# Mutating a minibinder against a bacterial rhodanese domain-containing protein

Target, a bacterial rhodanese domain-containing protein: MSLKNITPEQAKQILESDGTAVYIDVRTEPEFVNGHVPKAVNIPVVWPDPATRQMKPNPDFVNVVSAHFSKGKRIIVGCQAGGRSQFAAELLTQDGFEDVSNMQGGFGGARDPMGRVIAPGWSQLGFPVEMESPPDRSYASLQKNVG

Starting binder: ESAAERLAQRIYRRMFREDYDRLRRELRRLGMDDEDADFVANFDRFNAETFAAFESGDEGFDLDDYYRQVDYQIARFARLRRRYLA

In silico complex, binder last:
């Protein structure tokens, strides 16, 4: 299954022109509260596990997305640099979501280990950043309303 | 599906548990080059070391850079899966 990748410019165009599209920020809650794409909802796909000292998938990720969005919803997923959102897009596509795009470069931009820019990020391009959001877009609220 | 595909799918669901060492060994048997094998072998250690720095609150710790590295590693792992298991 090929991943549908879009640029932050394309994501911005979609979100501004299609009021039915949603941006799902799959970063951790601390990352989200430090600034995010306007109107984003936060549903983390992985988070740190202190017990194993490794990143651990959120076992509720697909269930929380499914509780709030239909399989036909136009969904853009994004993280800090694109890796976690690529994983999130694969999980959603495997579960039958029909219109999932990964925002390349994520919020903060992708670099290789030598520091070379792979893809620019939403914030690096100077696009609008939301710092505060209504509580109903937070993960705490969204996971409570799973059903 | 091949044994390599099944193993890759298991590691994807568990993300960097004991199945990582098994995946590394299986991909090496399938002909993964030394650079890619070294990446897989060091991925768990790199994450643990980076996680320890995150927890300690080291001066100069950069949360955005930490998650940029996490994202890079997840993306590279997905490319390796596609390269060797497609």
């Amino acid at each position: 299954m090929s991943l549908k990748n879009i640029t932050p410019e394309q994501a911005k165009q979609i979100l501004e022109s299609d009021g039915t599209a949603v941006y799902i920020d799959v970063r951790t809650e601390p990352e989200f509260v430090n600034g995010h794409v306007p109107k984003a909802v936060n549903i983390p796909v992985v988070w740190p596990d202190p017990a194993t000292r490794q990143m651990k998938p959120n076992p509720d990720f697909v269930n929380v997305v499914s509780a709030h969005f239909s399989k036909g919803k136009r969904i853009i997923v994004g993280c800090q640099a694109g890796g976690r959102s690529q994983f999130a897009a694969e999980l959603l596509t495997q579960d039958g979501f029909e219109d999932v795009s990964n925002m390349q470069g994520g919020f903060g931009g992708a670099r290789d280990p030598m520091g070379r820019v792979i893809a620019p990020g939403w914030s690096q391009l100077g696009f609008p950043v939301e710092m505060e959001s209504p509580p109903d877009r937070s993960y705490a609220s969204l996971q409570k309303n799973v059903g | 599906e091949s044994a390599a595909e099944r193993l890759a799918q298991r590691i994807y669901r568990r993300m960097f548990r004991e199945d990582y060492d098994r995946l590394r060994r299986e991909l090496r048997r399938l002909g993964m080059d030394d650079e890619d094998a070294d990446f897989v072998a060091n991925f768990d250690r790199f994450n643990a070391e980076t996680f320890a720095a995150f927890e300690s609150g080291d001066e100069g710790f950069d949360l955005d850079d930490y998650y940029r590295q996490v994202d890079y590693q997840i993306a590279r792992f997905a490319r390796l899966r596609r390269r060797y298991l497609a």

All structures and binding outcomes here are computed predictions; none has been measured.

## Helix 3 and its neighbours

Problem: Should the binder mutant Ala48Arg, Tyr67Lys, Arg81Lys be considered a predicted gain-of-binding variant?

Solution: No, it is predicted to lose much of its binding, and no reliable complex emerges. In the starting design, our baseline, Tyr67 on helix 3 lies against target Thr28, Glu31, Met55, Gln80 and Arg84. Lysine lacks that broad ring, a plausible cause, although Arg48 may also repel target Arg53.

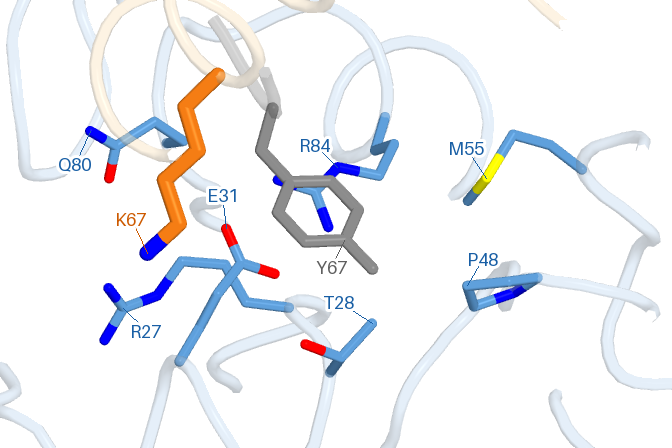
Tyr67Lys on the baseline pose near target Thr28, Glu31 and Arg84, with the old side chain gray, the new orange and target residues blue. In every panel, a dashed line is a polar contact in that particular model; some don't hold up in repeat predictions, and the text doesn't count them.

Problem: Is Tyr12Met, Glu55Asp, Arg81His expected to weaken or strengthen the binder's grip?

Solution: Neither; the predicted grip is essentially unchanged, and the baseline stays. Position 12 makes no lasting contact either way. The salt bridges from Glu55 to target Arg53 and from Arg81 to target Glu90 both disappear, suggesting that they are dispensable.

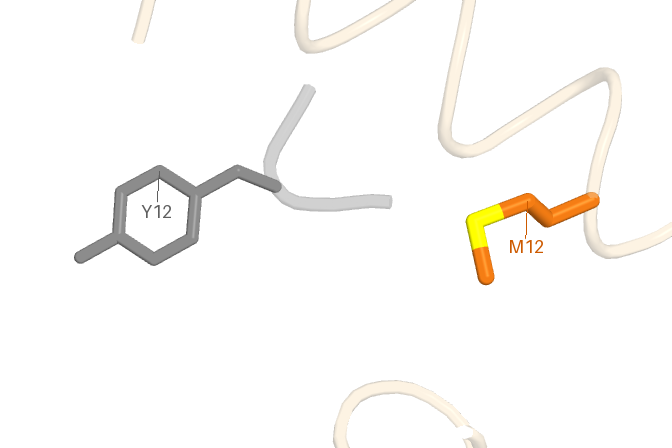
Tyr12Met, with no target residue close enough to draw.

Problem: Does Tyr12Trp, Ala48Leu, Asp71Ala leave the predicted affinity intact?

Solution: No, predicted affinity drops sharply, and the model cannot place the binder with confidence. Asp71 on helix 3 hydrogen-bonds to the backbone of target Gln80, Ala81 and Arg84 and forms a salt bridge with Arg84. Alanine can do neither, making it the leading suspect.

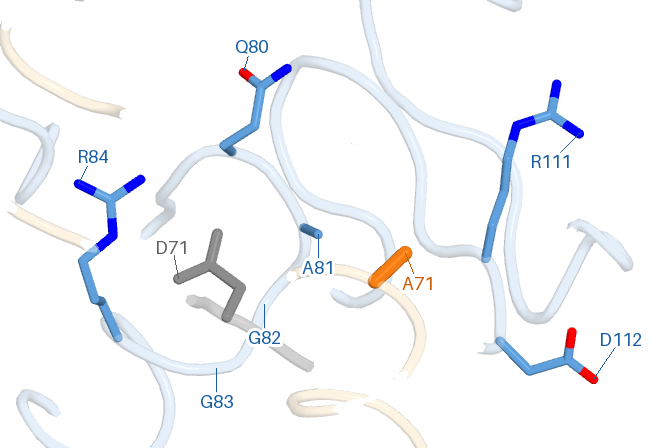
Asp71Ala on the baseline pose near target Gln80, Ala81 and Arg84.

Problem: What would you expect Arg14Asp, Ala52Val, Val70Ala to do to binding strength?

Solution: Probably weaken it greatly; no dependable pose is found. In the baseline, Arg14 has no stable target contact, Ala52 only grazes target Arg53, and Val70 rests on target Met55. Trimming Val70 may remove useful hydrophobic contact, though the other mutations could contribute.

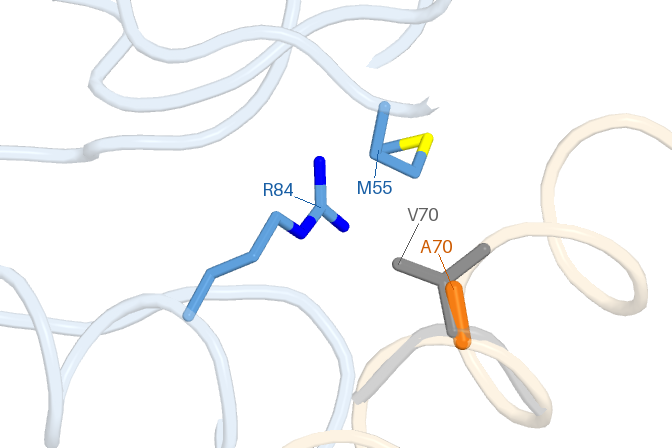
Val70Ala beside target Met55 and Arg84.

## Helices 2 and 3 along the target surface

Problem: Classify the predicted effect of Tyr12Phe, Asn47Gln, Ala78Leu on binding as increased, decreased or unchanged.

Solution: Greatly increased in the model, so this becomes the baseline. Leu78 on helix 3 covers target Gln86 and Phe87, where alanine hardly reached. Gln47 on helix 2 meets target Gln54, and neighbouring Ala48 gains a backbone-to-backbone hydrogen bond with target Arg53. Phe12 makes no lasting contact. Longer side chains at 47 and 78 plausibly fill gaps, but their contributions cannot be separated.

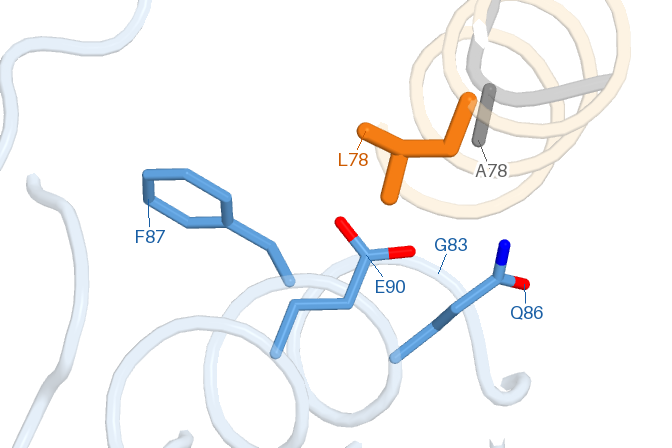
Ala78Leu beside target Gln86 and Phe87.

Problem: Is the Gln47Arg, Phe51Leu mutant predicted to bind more tightly than the baseline?

Solution: No, predicted binding is far weaker. Arg47 loses target Gln54. Leu51 touches target Arg53 and Gln54 but gives up Pro48 and Pro50, and the binder's Ala48 loses its hydrogen bond. Prolines pack well against aromatic rings, which may explain part of the loss.

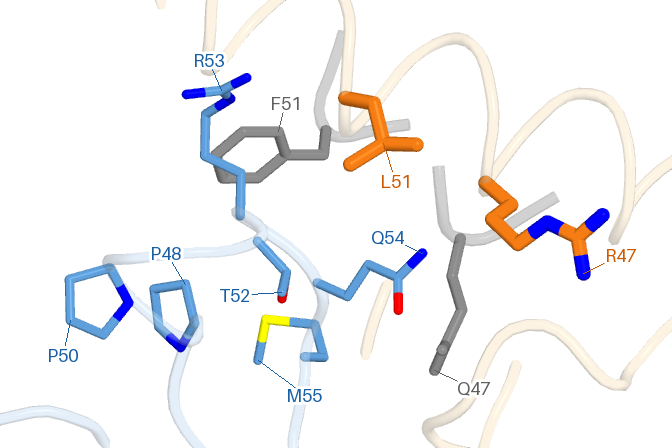
Phe51Leu and Gln47Arg near target Pro48, Pro50, Arg53 and Gln54.

Problem: Does Val70Leu, Asp71Glu, Tyr72Arg count as a predicted gain-of-binding variant?

Solution: No, predicted binding falls steeply, leaving no trustworthy pose. Glu71 keeps the charge but may be too long for the backbone hydrogen bonds that aspartate makes. The mutant also enlarges Val70 and removes the Tyr72 ring from target Asp112, Pro113 and Ile118, so the blame is uncertain.

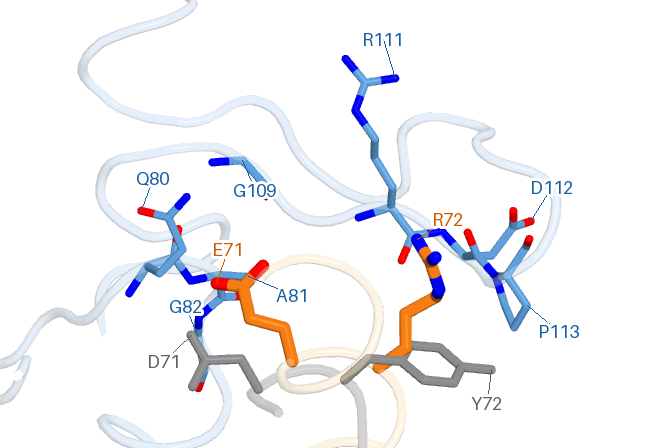
Asp71Glu and Tyr72Arg on the baseline pose near target Gln80, Ala81, Asp112 and Pro113.

Problem: Should Asp44Asn, Asp64Ala, Ile74Asp loosen or tighten the modelled grip?

Solution: The modelled grip loosens drastically, and placement becomes unreliable. In the baseline, Asp44 hydrogen-bonds to target Gln54, Asp64 skims target Gln80, and Ile74 packs against target Gly83. Burying a charge against that glycine, right beside the binder's Asp71, is probably costly.

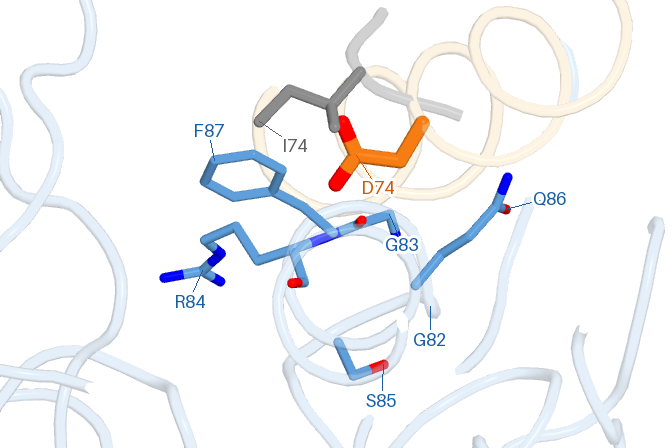
Ile74Asp on the baseline pose near target Gly83, Arg84 and Phe87.

## Around target Arg53 and the nearby prolines

Problem: Is predicted affinity preserved with Gln47Asp, Ala48Glu?

Solution: No, predicted affinity drops. Glu48 forms a salt bridge with target Arg53, but the backbone hydrogen bond at 48 and the Glu55 bridge vanish, and Asp47 no longer reaches target Gln54. The new charge pair apparently does not repay those losses.

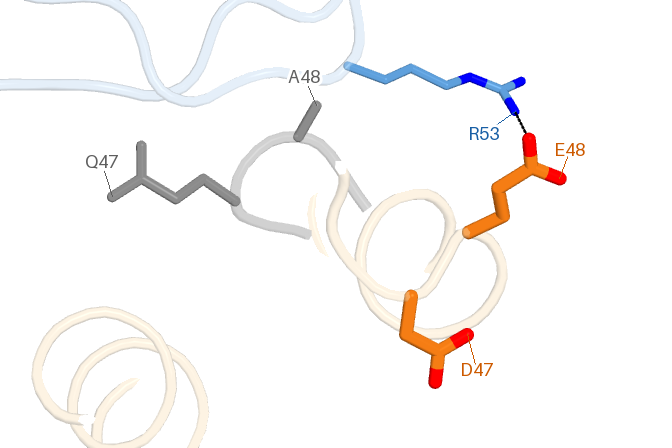
Ala48Glu and Gln47Asp beside target Arg53.

Problem: What, if anything, should Ala8Thr, Asp44Glu, Tyr67Phe do to predicted binding strength?

Solution: Probably nothing, and the baseline stays. Thr8 makes no lasting contact, and Glu44 still engages target Gln54. Phe67 keeps the tyrosine's partners and adds target Pro48, suggesting that the ring matters more than its hydroxyl.

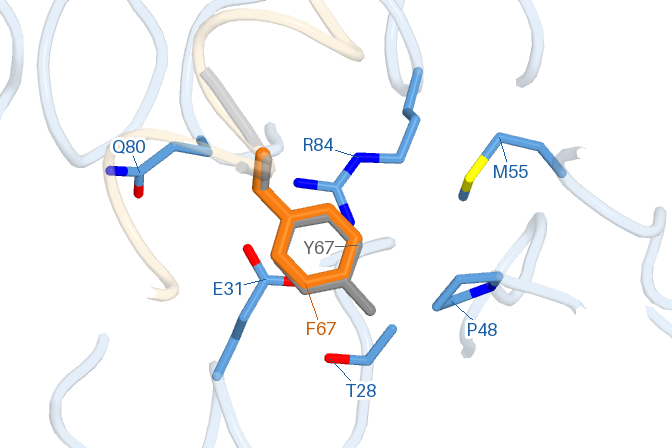
Tyr67Phe among target Thr28, Glu31, Pro48, Gln80 and Arg84.

Problem: With Phe51Tyr, Arg79Asn, is modelled binding increased, decreased or unchanged?

Solution: Modelled binding increases, and this mutant becomes the baseline. Tyr51 keeps an aromatic ring against target Pro48, Pro50 and Arg53. On helix 3, Asn79 hydrogen-bonds to target Gln86, which arginine only brushed. That amide pairing is a plausible source of the gain, though neither mutation is tested alone.

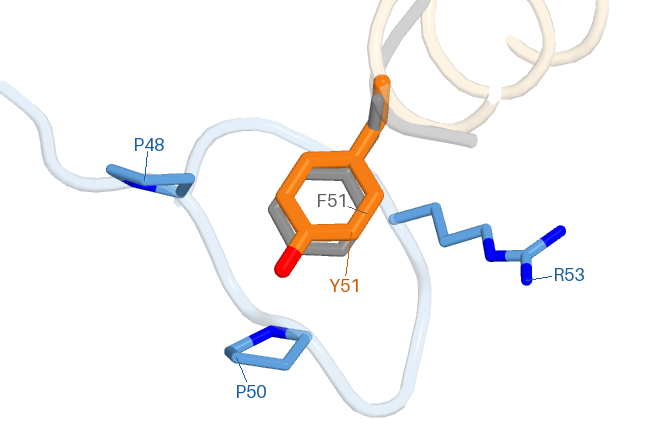
Phe51Tyr beside target Pro48, Pro50 and Arg53.

## Along helix 3 and its edges

Problem: Is Glu55Met, Tyr66Arg, Gln69Lys expected to bind more tightly than the baseline?

Solution: No, predicted binding is weaker. None of the new side chains holds the target. The Glu55 salt bridge goes, but Glu55Asp loses it without evident cost. More telling may be the indirect changes: Asp64 and Arg68 lose hydrogen bonds to target Gln80 and Gly108, respectively, hinting that helix 3 sits less well.

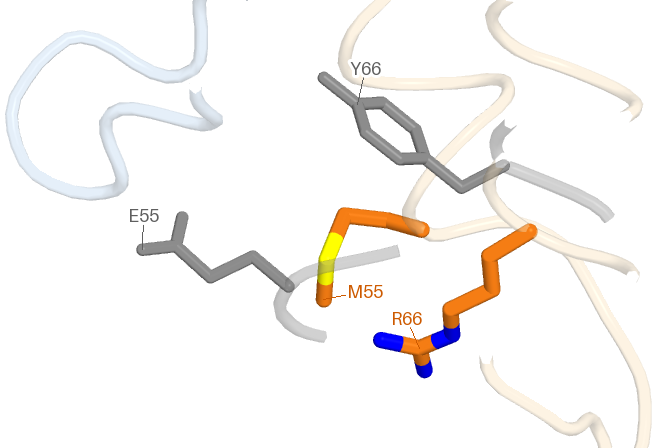
Glu55Met and Tyr66Arg, with no target residue close enough to draw.

Problem: Should Tyr66Arg, Leu78Trp be considered a gain-of-binding variant in the model?

Solution: No, it suffers a large predicted loss. Trp78 keeps target Phe87 but loses Gln86, and the binder's Val70 leaves target Met55. Tryptophan may be too bulky here. However, Arg66, which again makes no stable contact, appears in both this mutant and the previous one and may share the blame.

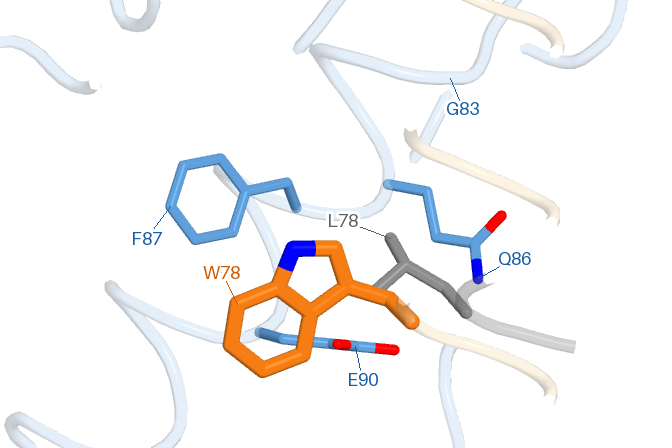
Leu78Trp beside target Gln86 and Phe87.

Problem: Would Asp71Ile, Ile74Ser weaken or strengthen the predicted grip?

Solution: The predicted grip weakens severely, with no credible pose. Ile71 offers nothing to the target backbone groups and Arg84 charge that aspartate satisfies, while Ser74 supplies little hydrophobic surface over target Gly83. Either could account for the result.

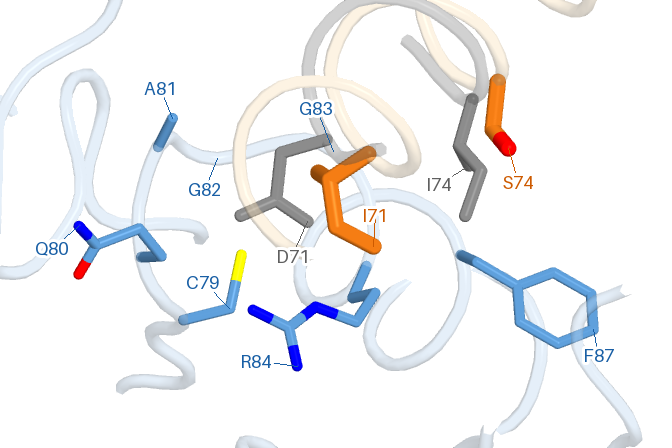
Asp71Ile and Ile74Ser on the baseline pose near target Gln80, Ala81, Gly83 and Arg84.

## The target's Arg53–Met55 strand and Gln80–Arg84 segment

Problem: Does Ala4Gly, Met15Arg, Ala52Asp leave predicted affinity where it was?

Solution: No, predicted affinity actually increases, making this the baseline. Positions 4 and 15 on helix 1 have no stable target contact before or after. Asp52 on helix 2 packs against target Arg53 and takes over the salt bridge from Glu55, while Ala48 keeps its hydrogen bond and regains packing there. Position 52 thus seems a good place for an acid, though it is not tested alone.

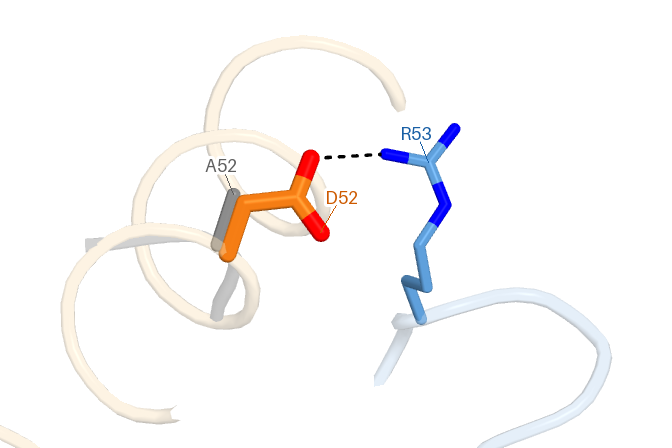
Ala52Asp beside target Arg53.

Problem: What would you expect of binding strength with Asp44Lys, Tyr67Phe, Ile74Met?

Solution: Essentially no predicted change, so the baseline stays. Lys44 still contacts target Gln54 despite the reversed charge, and Phe67 again substitutes for tyrosine. Met74 retains target Gly83 and extends to Arg84 and Phe87. Asp64 loses its hydrogen bond to target Gln80, so that bond appears inessential.

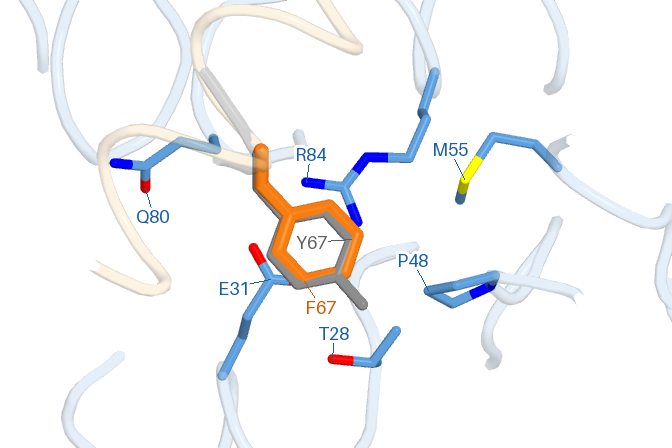
Tyr67Phe among target Thr28, Glu31, Pro48, Gln80 and Arg84.

Problem: Classify predicted binding for Gln47Pro, Asp71Ser, Ile74Val as increased, decreased or unchanged.

Solution: Greatly decreased, with no convincing complex predicted. Proline may distort helix 2 and cannot reproduce the baseline's hydrogen bond from Gln47 to the backbone of target Met55. Ser71 is polar but uncharged, and Val74 offers less cover for target Gly83. All are plausible causes.

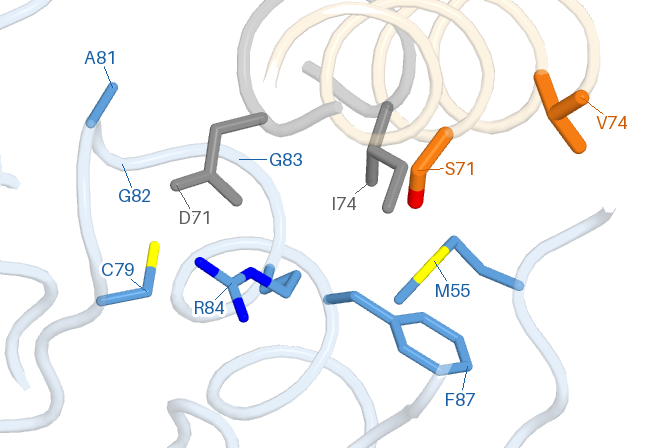
Asp71Ser and Ile74Val on the baseline pose near target Ala81, Gly83 and Arg84.

Problem: Does the model have Ala48Tyr, Asp64Ile, Ala75Val binding more tightly than the baseline?

Solution: No, predicted binding is far weaker. Tyr48 touches target Arg53 but loses the backbone hydrogen bond, and Asp52 stops packing there. Ile64 trades its hydrogen bond for packing on target Glu31 and Gln80, and Val75 meets target Gly83. The added bulk may keep the helices from seating closely.

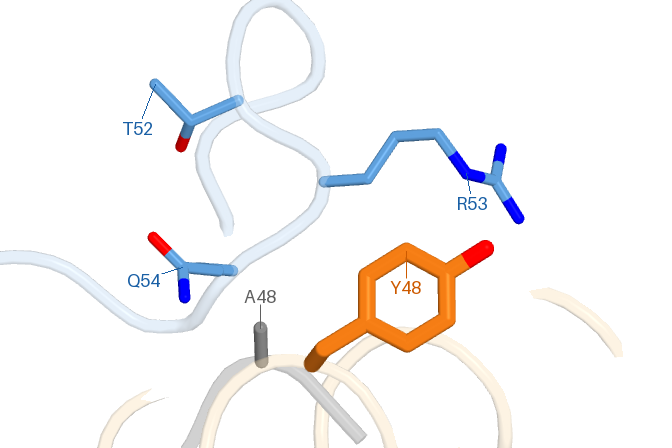
Ala48Tyr beside target Thr52, Arg53 and Gln54.

## What the target wants from a binder

The best design, predicted to bind far better than the start, carries Ala4Gly, Tyr12Phe, Met15Arg, Asn47Gln, Phe51Tyr, Ala52Asp, Ala78Leu and Arg79Asn.

Final binder: ESAGERLAQRIFRRRFREDYDRLRRELRRLGMDDEDADFVANFDRFQAETYDAFESGDEGFDLDDYYRQVDYQIARFLNLRRRYLA

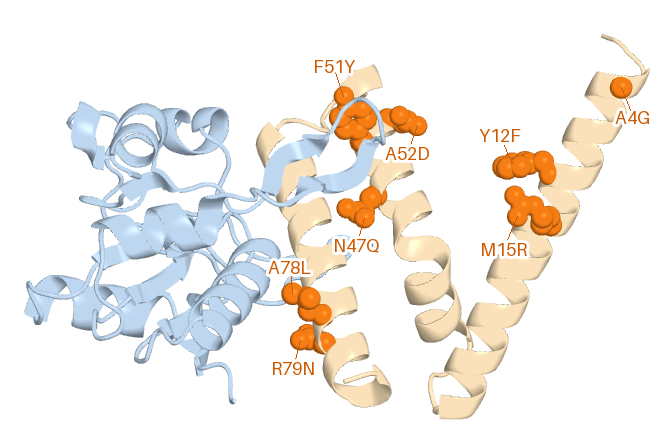
The final complex, with the target pale blue, the binder pale orange and side chains that differ from the start as orange spheres.

On helix 3, the predictions favor Asp71 against the target's Gln80–Arg84 segment; every mutant replacing it loses a reliable pose. Around it they favor an aromatic ring at 67, valine at 70 and isoleucine or methionine at 74, with Leu78 and Asn79 meeting the target's Gln86–Phe87 patch. Arg68 and Tyr72 hold the target's Gly108–Ile118 loop region, though their individual importance is not established.

On helix 2, they favor Gln47 along target Gln54 and Met55, a small Ala48 whose backbone can bond to target Arg53, an aromatic ring at 51 against the target's prolines, and Asp52 to pair with Arg53. Position 44 tolerates either charge, and the salt bridges from 55 and 81 appear optional.

The predictions argue against larger residues at 48, lysine at 67, small or charged residues at 74, arginine at 66 and tryptophan at 78. Because mutations always come in groups, each preference is an inference.